# Binding around an acylphosphatase phenylalanine

A phenylalanine on a loop of the target, a Chitinophagaceae acylphosphatase, marks the centre of the site for this 68-residue minibinder. Every structure and outcome here is computed, and none is measured.

Target sequence: MTTTHLLISGKVQGVFYRISAKKMADQLGVKGWIRNTPDGNVEALLQGDQDIINRFIAWCKKGPDGAQVSSVQVATKDNTALLTAASFEIVS

Starting binder: DEEEEEEKVLKEAMKLSREARRDPRRFRRLLRRMRRLLRRAIFPDFDKDLYDELKDAYNYLVENEEAQ

Folding the sequences together gives this model.
Amino acid sequence: MTTTHLLISGKVQGVFYRISAKKMADQLGVKGWIRNTPDGNVEALLQGDQDIINRFIAWCKKGPDGAQVSSVQVATKDNTALLTAASFEIVS
Amino acid sequence: DEEEEEEKVLKEAMKLSREARRDPRRFRRLLRRMRRLLRRAIFPDFDKDLYDELKDAYNYLVENEEAQ
């Protein structure tokens, strides 16, 4: 089980990115959270099997119809003492 | 069925938002339709995450109108 942090840049706010990501995460079994950042990006923390996380990241590089994703910065940590997410949630 | 209604609202909102970004001649009409859709989404059992996304999409369109 791994914890992966994403910073998603581009035209990614106001285009239904978060709700679309939640639907995909729920389908894949990814846990964690996603939020809009004040500087116009989207930030996510992912918990799950590495294979399902990789599939989720691949989706994130495209995003929903209407998004224009410029980059997805990925930081993966193998030490995740806070693996308590029960679901994938949109947060503030 | 509430889940079907919420999915229909999401699909319509995404379509309207996409059309508003692509067609400036229809922008104000599409913005008014988006606002009406948002008003339908204020009942107590409506998906909060969907409502927040609708609100963000609407506000984003309003900001882009002012910038143009």

That residue, target Phe16, is surrounded by the binder's Leu10, Ala13 and Met14 from helix 1 and Glu53, Leu54 and Ala57 from helix 3. Each variant adds binder mutations to the working design, the best so far, and is compared with it.

## Around target Ile19 and Lys23

What do p.Lys11Gln and p.Leu50Tyr do?

Prediction: Predicted affinity rises, and both mutations are kept. In helix 3, Leu50 only grazes target Ile19, whereas tyrosine rests against it and hydrogen-bonds to target Lys23. Its ring and hydroxyl probably explain the gain, since position 11 makes no lasting contact, though neither mutation is tested alone.

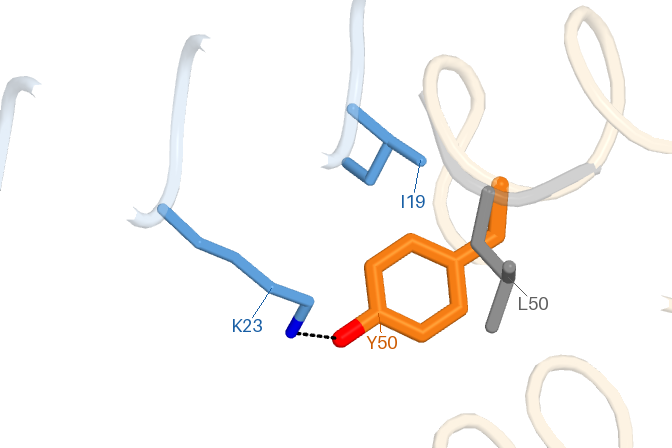
Binder p.Leu50Tyr, old side chain gray and new orange, with target Ile19 and Lys23 in blue. Only one of the repeated predictions is pictured each time, with dashes for its possible hydrogen bonds; some don't hold up in repeat predictions, and the text doesn't count them.

How does p.Arg18Lys with p.Glu53Leu fare?

Prediction: It scores far below the working design, with no reliable binding pose. Binder Arg18 had paired with target Asp65. Glu53 had formed a salt bridge with target Arg18 and hydrogen bonds to the backbone of target Arg18 and Ile19, which leucine's side chain cannot do.

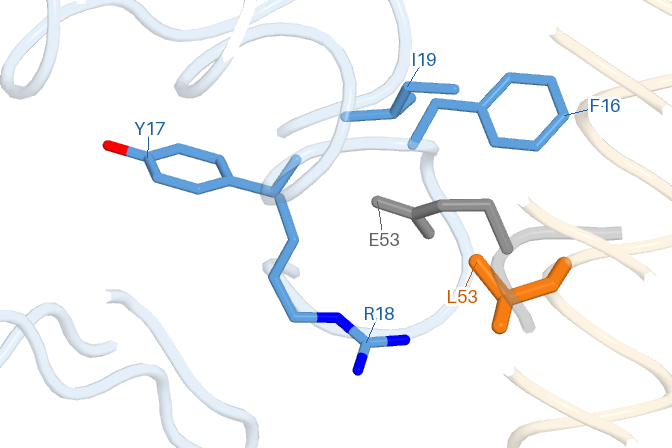
Binder p.Glu53Leu with target Phe16, Tyr17, Arg18 and Ile19.

What follows from p.Leu10Ile and p.Tyr60Trp?

Prediction: Predicted binding is reduced. Ile10 keeps target Phe16 but loses Ile19, and Trp60 trades tyrosine's contact with target Gly14 for a brush with Gln13. The binder's links from Arg18 to target Asp65 and from Tyr50 to target Lys23 also disappear, suggesting a shifted fit.

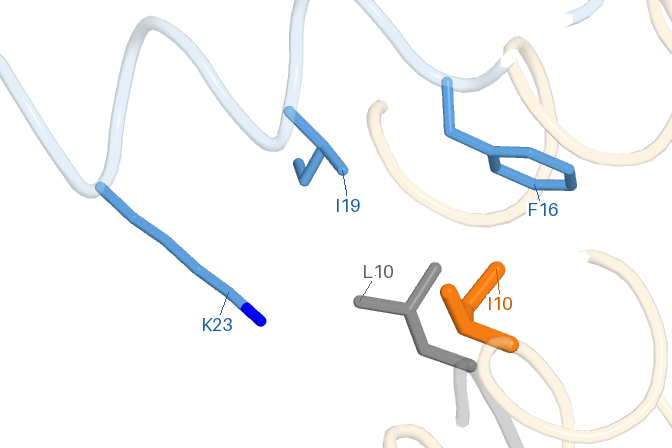
Binder p.Leu10Ile with target Phe16, Ile19 and Lys23.

## The helices flanking target Phe16

What happens when p.Arg21Lys accompanies p.Glu53Leu?

Prediction: Predicted affinity falls sharply, and the binder cannot be placed with confidence. Its Arg21 had only skimmed the target's loops, so losing Glu53's polar bonds is the likelier cause.

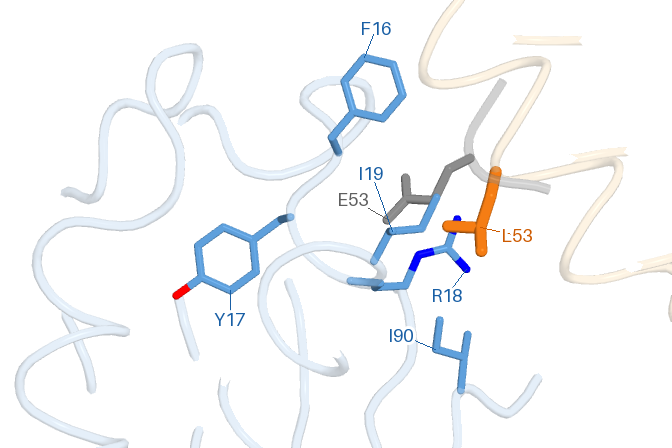
Binder p.Glu53Leu with target Phe16, Tyr17, Arg18, Ile19 and Ile90.

What about p.Glu7Arg and p.Leu10Val in helix 1?

Prediction: The predicted effect is strongly negative, and no dependable pose emerges. Arginine puts a positive charge where Glu7 paired with target Lys23, while valine shortens a side chain that reached target Phe16 and Ile19. Either could be responsible.

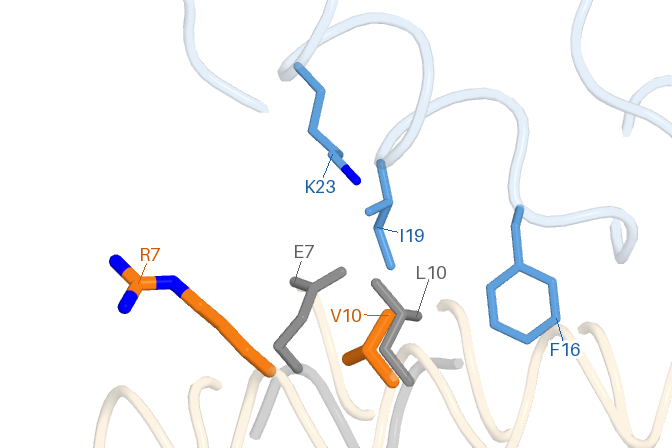
Binder p.Leu10Val and p.Glu7Arg with target Phe16, Ile19 and Lys23.

How do p.Lys15Arg and p.Leu54Ile affect binding?

Prediction: Predicted binding is improved, and both join the working design. Position 15 has no stable target contact, and position 54 touches target Phe16 lightly before and after. The contacts do not explain the gain.

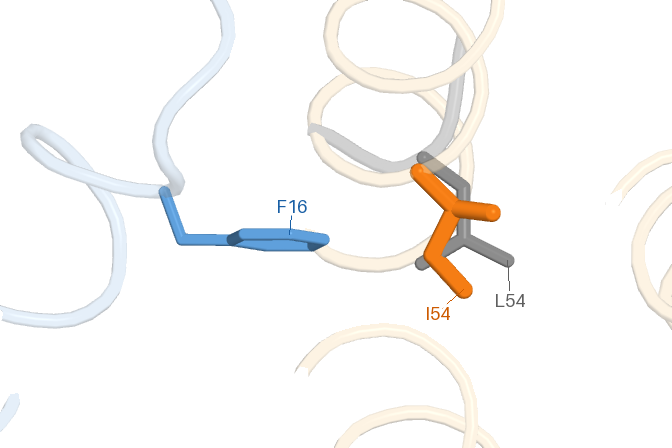
Binder p.Leu54Ile with target Phe16.

## The edge at target Ile90 and the binder's outer surface

What comes of p.Ala41Val with p.Asp49Ile?

Prediction: Predicted affinity falls steeply. Position 41, in helix 2, stays off the target, and Ile49 lies against target Ile90 as aspartate did. Elsewhere, binder Ala13 loses target Phe16, binder Arg18 its salt bridge to target Asp65, and Tyr50 its hydrogen bond to target Lys23.

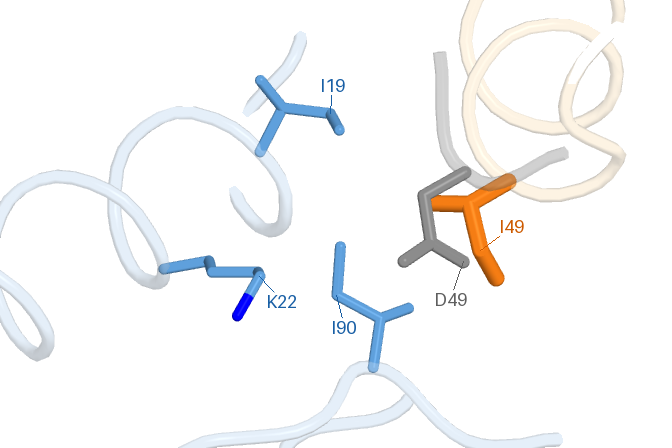
Binder p.Asp49Ile with target Ile19, Lys22 and Ile90.

And if p.Asp49Ile is paired with p.Asp52Glu?

Prediction: This variant scores below the working design. Position 49 still meets target Ile90 and position 52 still grazes target Arg18, but binder Ala13 leaves target Phe16. A hydrophobic partner for Ile90 sounds suitable, yet brings no evident benefit.

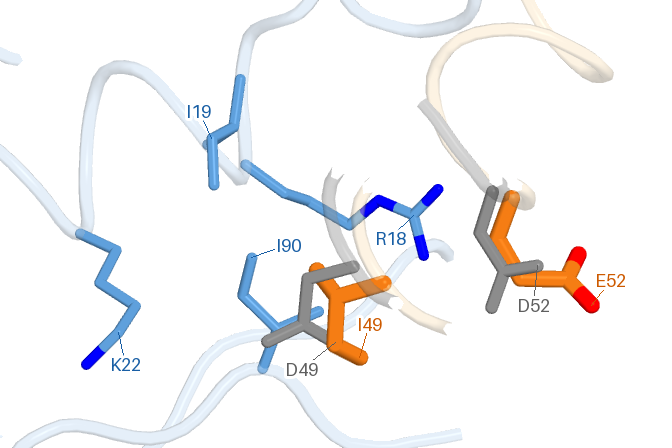
Binder p.Asp49Ile and p.Asp52Glu with target Arg18, Ile19, Lys22 and Ile90.

What do the charge reversals p.Glu2Arg and p.Arg40Glu do?

Prediction: The predicted effect is positive, and both are carried forward. These positions, in helices 1 and 2, make no persistent target contact before or after, so the interface offers no direct explanation.

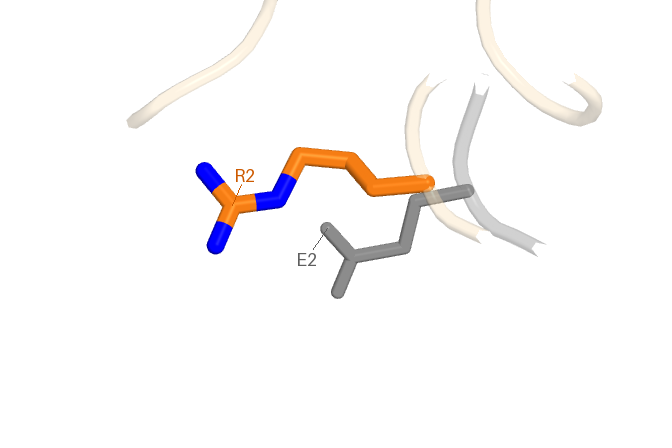
Binder p.Glu2Arg, with no target residue near enough to draw.

## Along helix 3

How does p.Asp49Ile combine with p.Glu53Leu?

Prediction: Predicted binding is greatly reduced. Ile49 retains target Ile90, and Leu53 still touches target Arg18 and Ile19, but without glutamate's salt bridge, backbone hydrogen bonds or Phe16 contact. Binder Ser17 also loses target Phe16, and Tyr50 loses target Ile19 and Lys23. Nonpolar contact appears a poor substitute for the carboxylate at position 53.

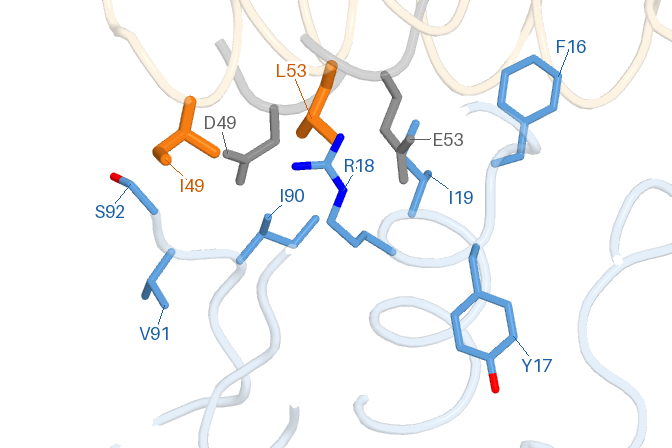
Binder p.Glu53Leu and p.Asp49Ile with target residues including Phe16, Arg18, Ile19 and Ile90.

What is the effect of p.Lys8Arg and p.Asp52Glu?

Prediction: Predicted binding is essentially unchanged, and neither is kept. Both preserve charge, with position 8 staying off the target and position 52 still brushing target Arg18. This points to Ile49 as the likelier liability in its earlier pairing with Glu52.

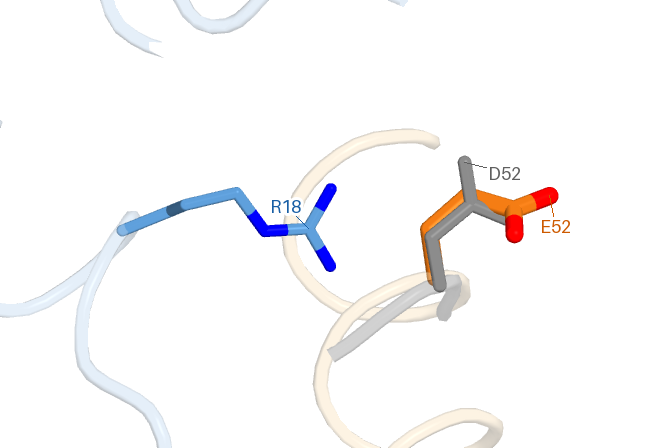
Binder p.Asp52Glu with target Arg18.

Where does p.Asp49Ile with p.Tyr50Leu stand?

Prediction: It scores far below the working design. Contacts with target Ile90 and Ile19 persist, but leucine has no hydroxyl to bond with target Lys23. That fits a useful role for Tyr50, although Ile49 may share the blame.

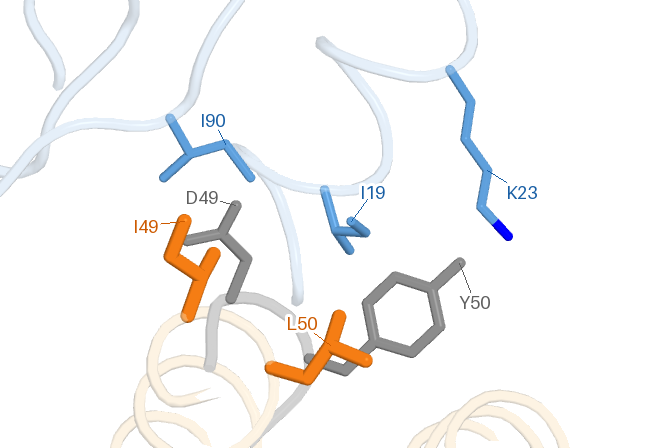
Binder p.Asp49Ile and p.Tyr50Leu with target Ile19, Lys23 and Ile90.

What happens with p.Asp49Gly and p.Tyr60Arg?

Prediction: Predicted affinity falls a long way. Arg60 keeps the contact with target Gly14 and adds a hydrogen bond to the backbone of target Gln13, while Gly49 scarcely reaches target Ile90. Glycine may also loosen helix 3. A new hydrogen bond does not guarantee a better variant.

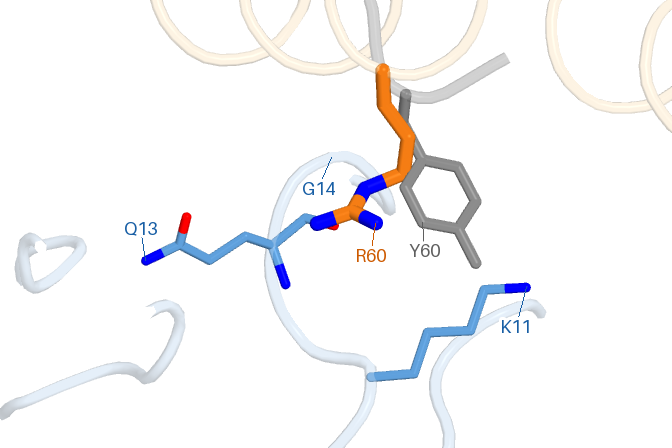
Binder p.Tyr60Arg with target Lys11, Gln13 and Gly14.

What about the neighbouring mutations p.Asp52Glu and p.Glu53Leu?

Prediction: The predicted effect is severely negative, leaving no trustworthy pose. Asp52 had only grazed target Arg18, and a longer acid there apparently cannot replace the bonds Glu53 made.

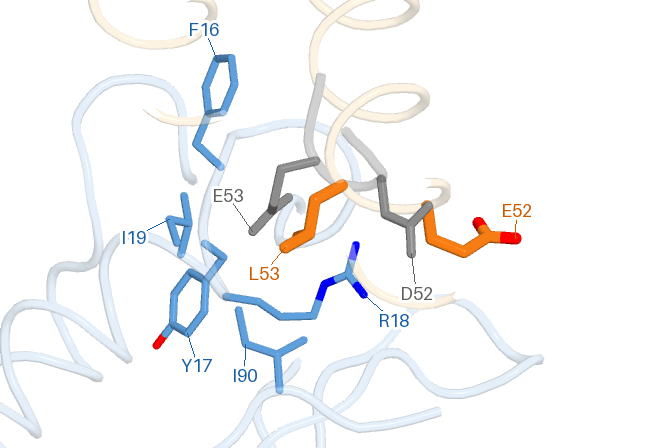
Binder p.Glu53Leu and p.Asp52Glu with target Phe16, Tyr17, Arg18, Ile19 and Ile90.

How do p.Asp45Gly and p.Asp49Ile fare?

Prediction: Predicted binding is reduced. Loop position 45 remains without a stable contact and Ile49 keeps target Ile90, but Tyr50's hydrogen bond to target Lys23 is lost. Ile49 accompanies a decline with each partner, which suggests that aspartate suits this position better.

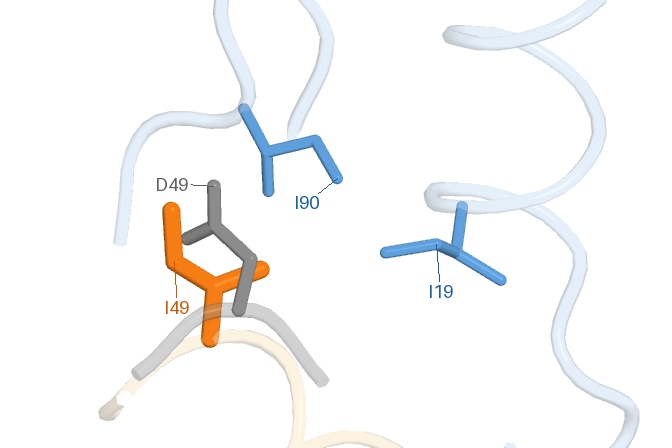
Binder p.Asp49Ile with target Ile19 and Ile90.

## The target loop from Gln13 to Phe16

What results from p.Leu10Val and p.Ala57Arg?

Prediction: Predicted affinity falls sharply, and the binder's placement becomes uncertain. Both original residues lay against target Phe16. Valine may leave a gap beside the ring, while a long, charged arginine may crowd it.

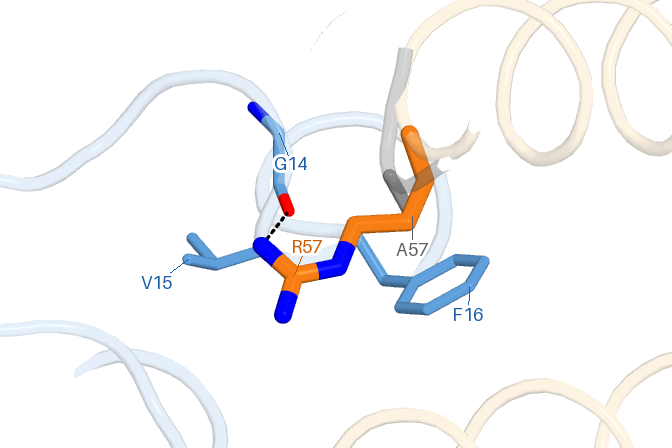
Binder p.Ala57Arg with target Gly14, Val15 and Phe16.

What do p.Arg21Gln and p.Tyr60Glu do?

Prediction: The variant scores about level with the working design and is not adopted. Position 21's light contacts shift from target Asp65 and Gly66 to Val15 and Gly66. Glu60 only skims target Gln13 and Gly14, and binder Arg22 loses its salt bridge to target Asp65. Neither that bridge nor tyrosine's fit against Gly14 seems essential.

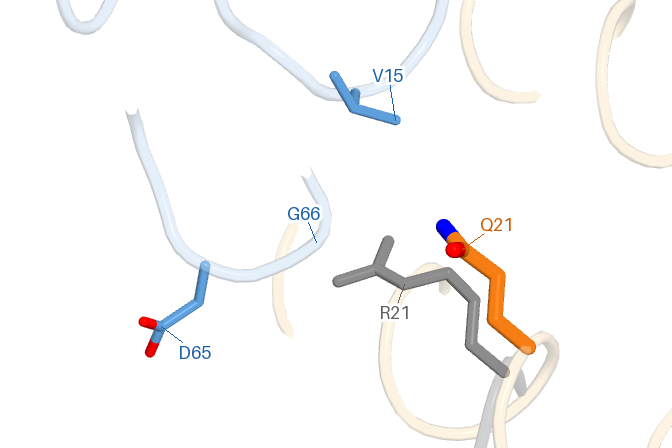
Binder p.Arg21Gln with target Val15, Asp65 and Gly66.

## The whole interface

The best design carries p.Glu2Arg, p.Lys11Gln, p.Lys15Arg, p.Arg40Glu, p.Leu50Tyr and p.Leu54Ile. It scores far above the start, and its interface is confidently predicted.

Final binder: DREEEEEKVLQEAMRLSREARRDPRRFRRLLRRMRRLLREAIFPDFDKDYYDEIKDAYNYLVENEEAQ

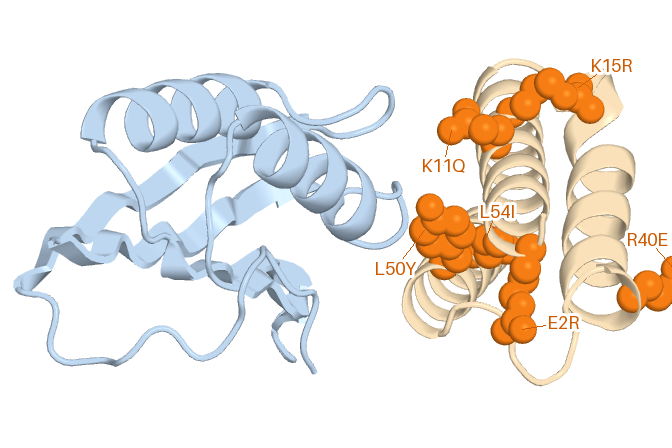
The final complex, target pale blue and binder pale orange, with side chains that differ from the start as orange spheres.

The predictions favor an uncharged pocket for target Phe16, lined by binder Leu10, Ala13, Met14, Ser17 and Ala57. Beside it they favor glutamate at position 53, bonding to target Arg18 and the adjacent backbone, and tyrosine at 50, spanning target Ile19 and Lys23. Binder Glu7 and Asp56 supply negative charges for target Lys23 and Arg18 respectively, with Asp56 also hydrogen-bonding to target Asn36. Aspartate remains the preferred residue at 49, beside target Ile90, while positions 21 and 60 allow some variation.

Because the mutations come in pairs, individual liabilities are inferred. The predictions weigh most consistently against leucine at binder position 53 and isoleucine at 49. More tentatively, they disfavor β-branched residues at 10, glycine at 49, a positive charge at 7 and a bulky side chain at 57.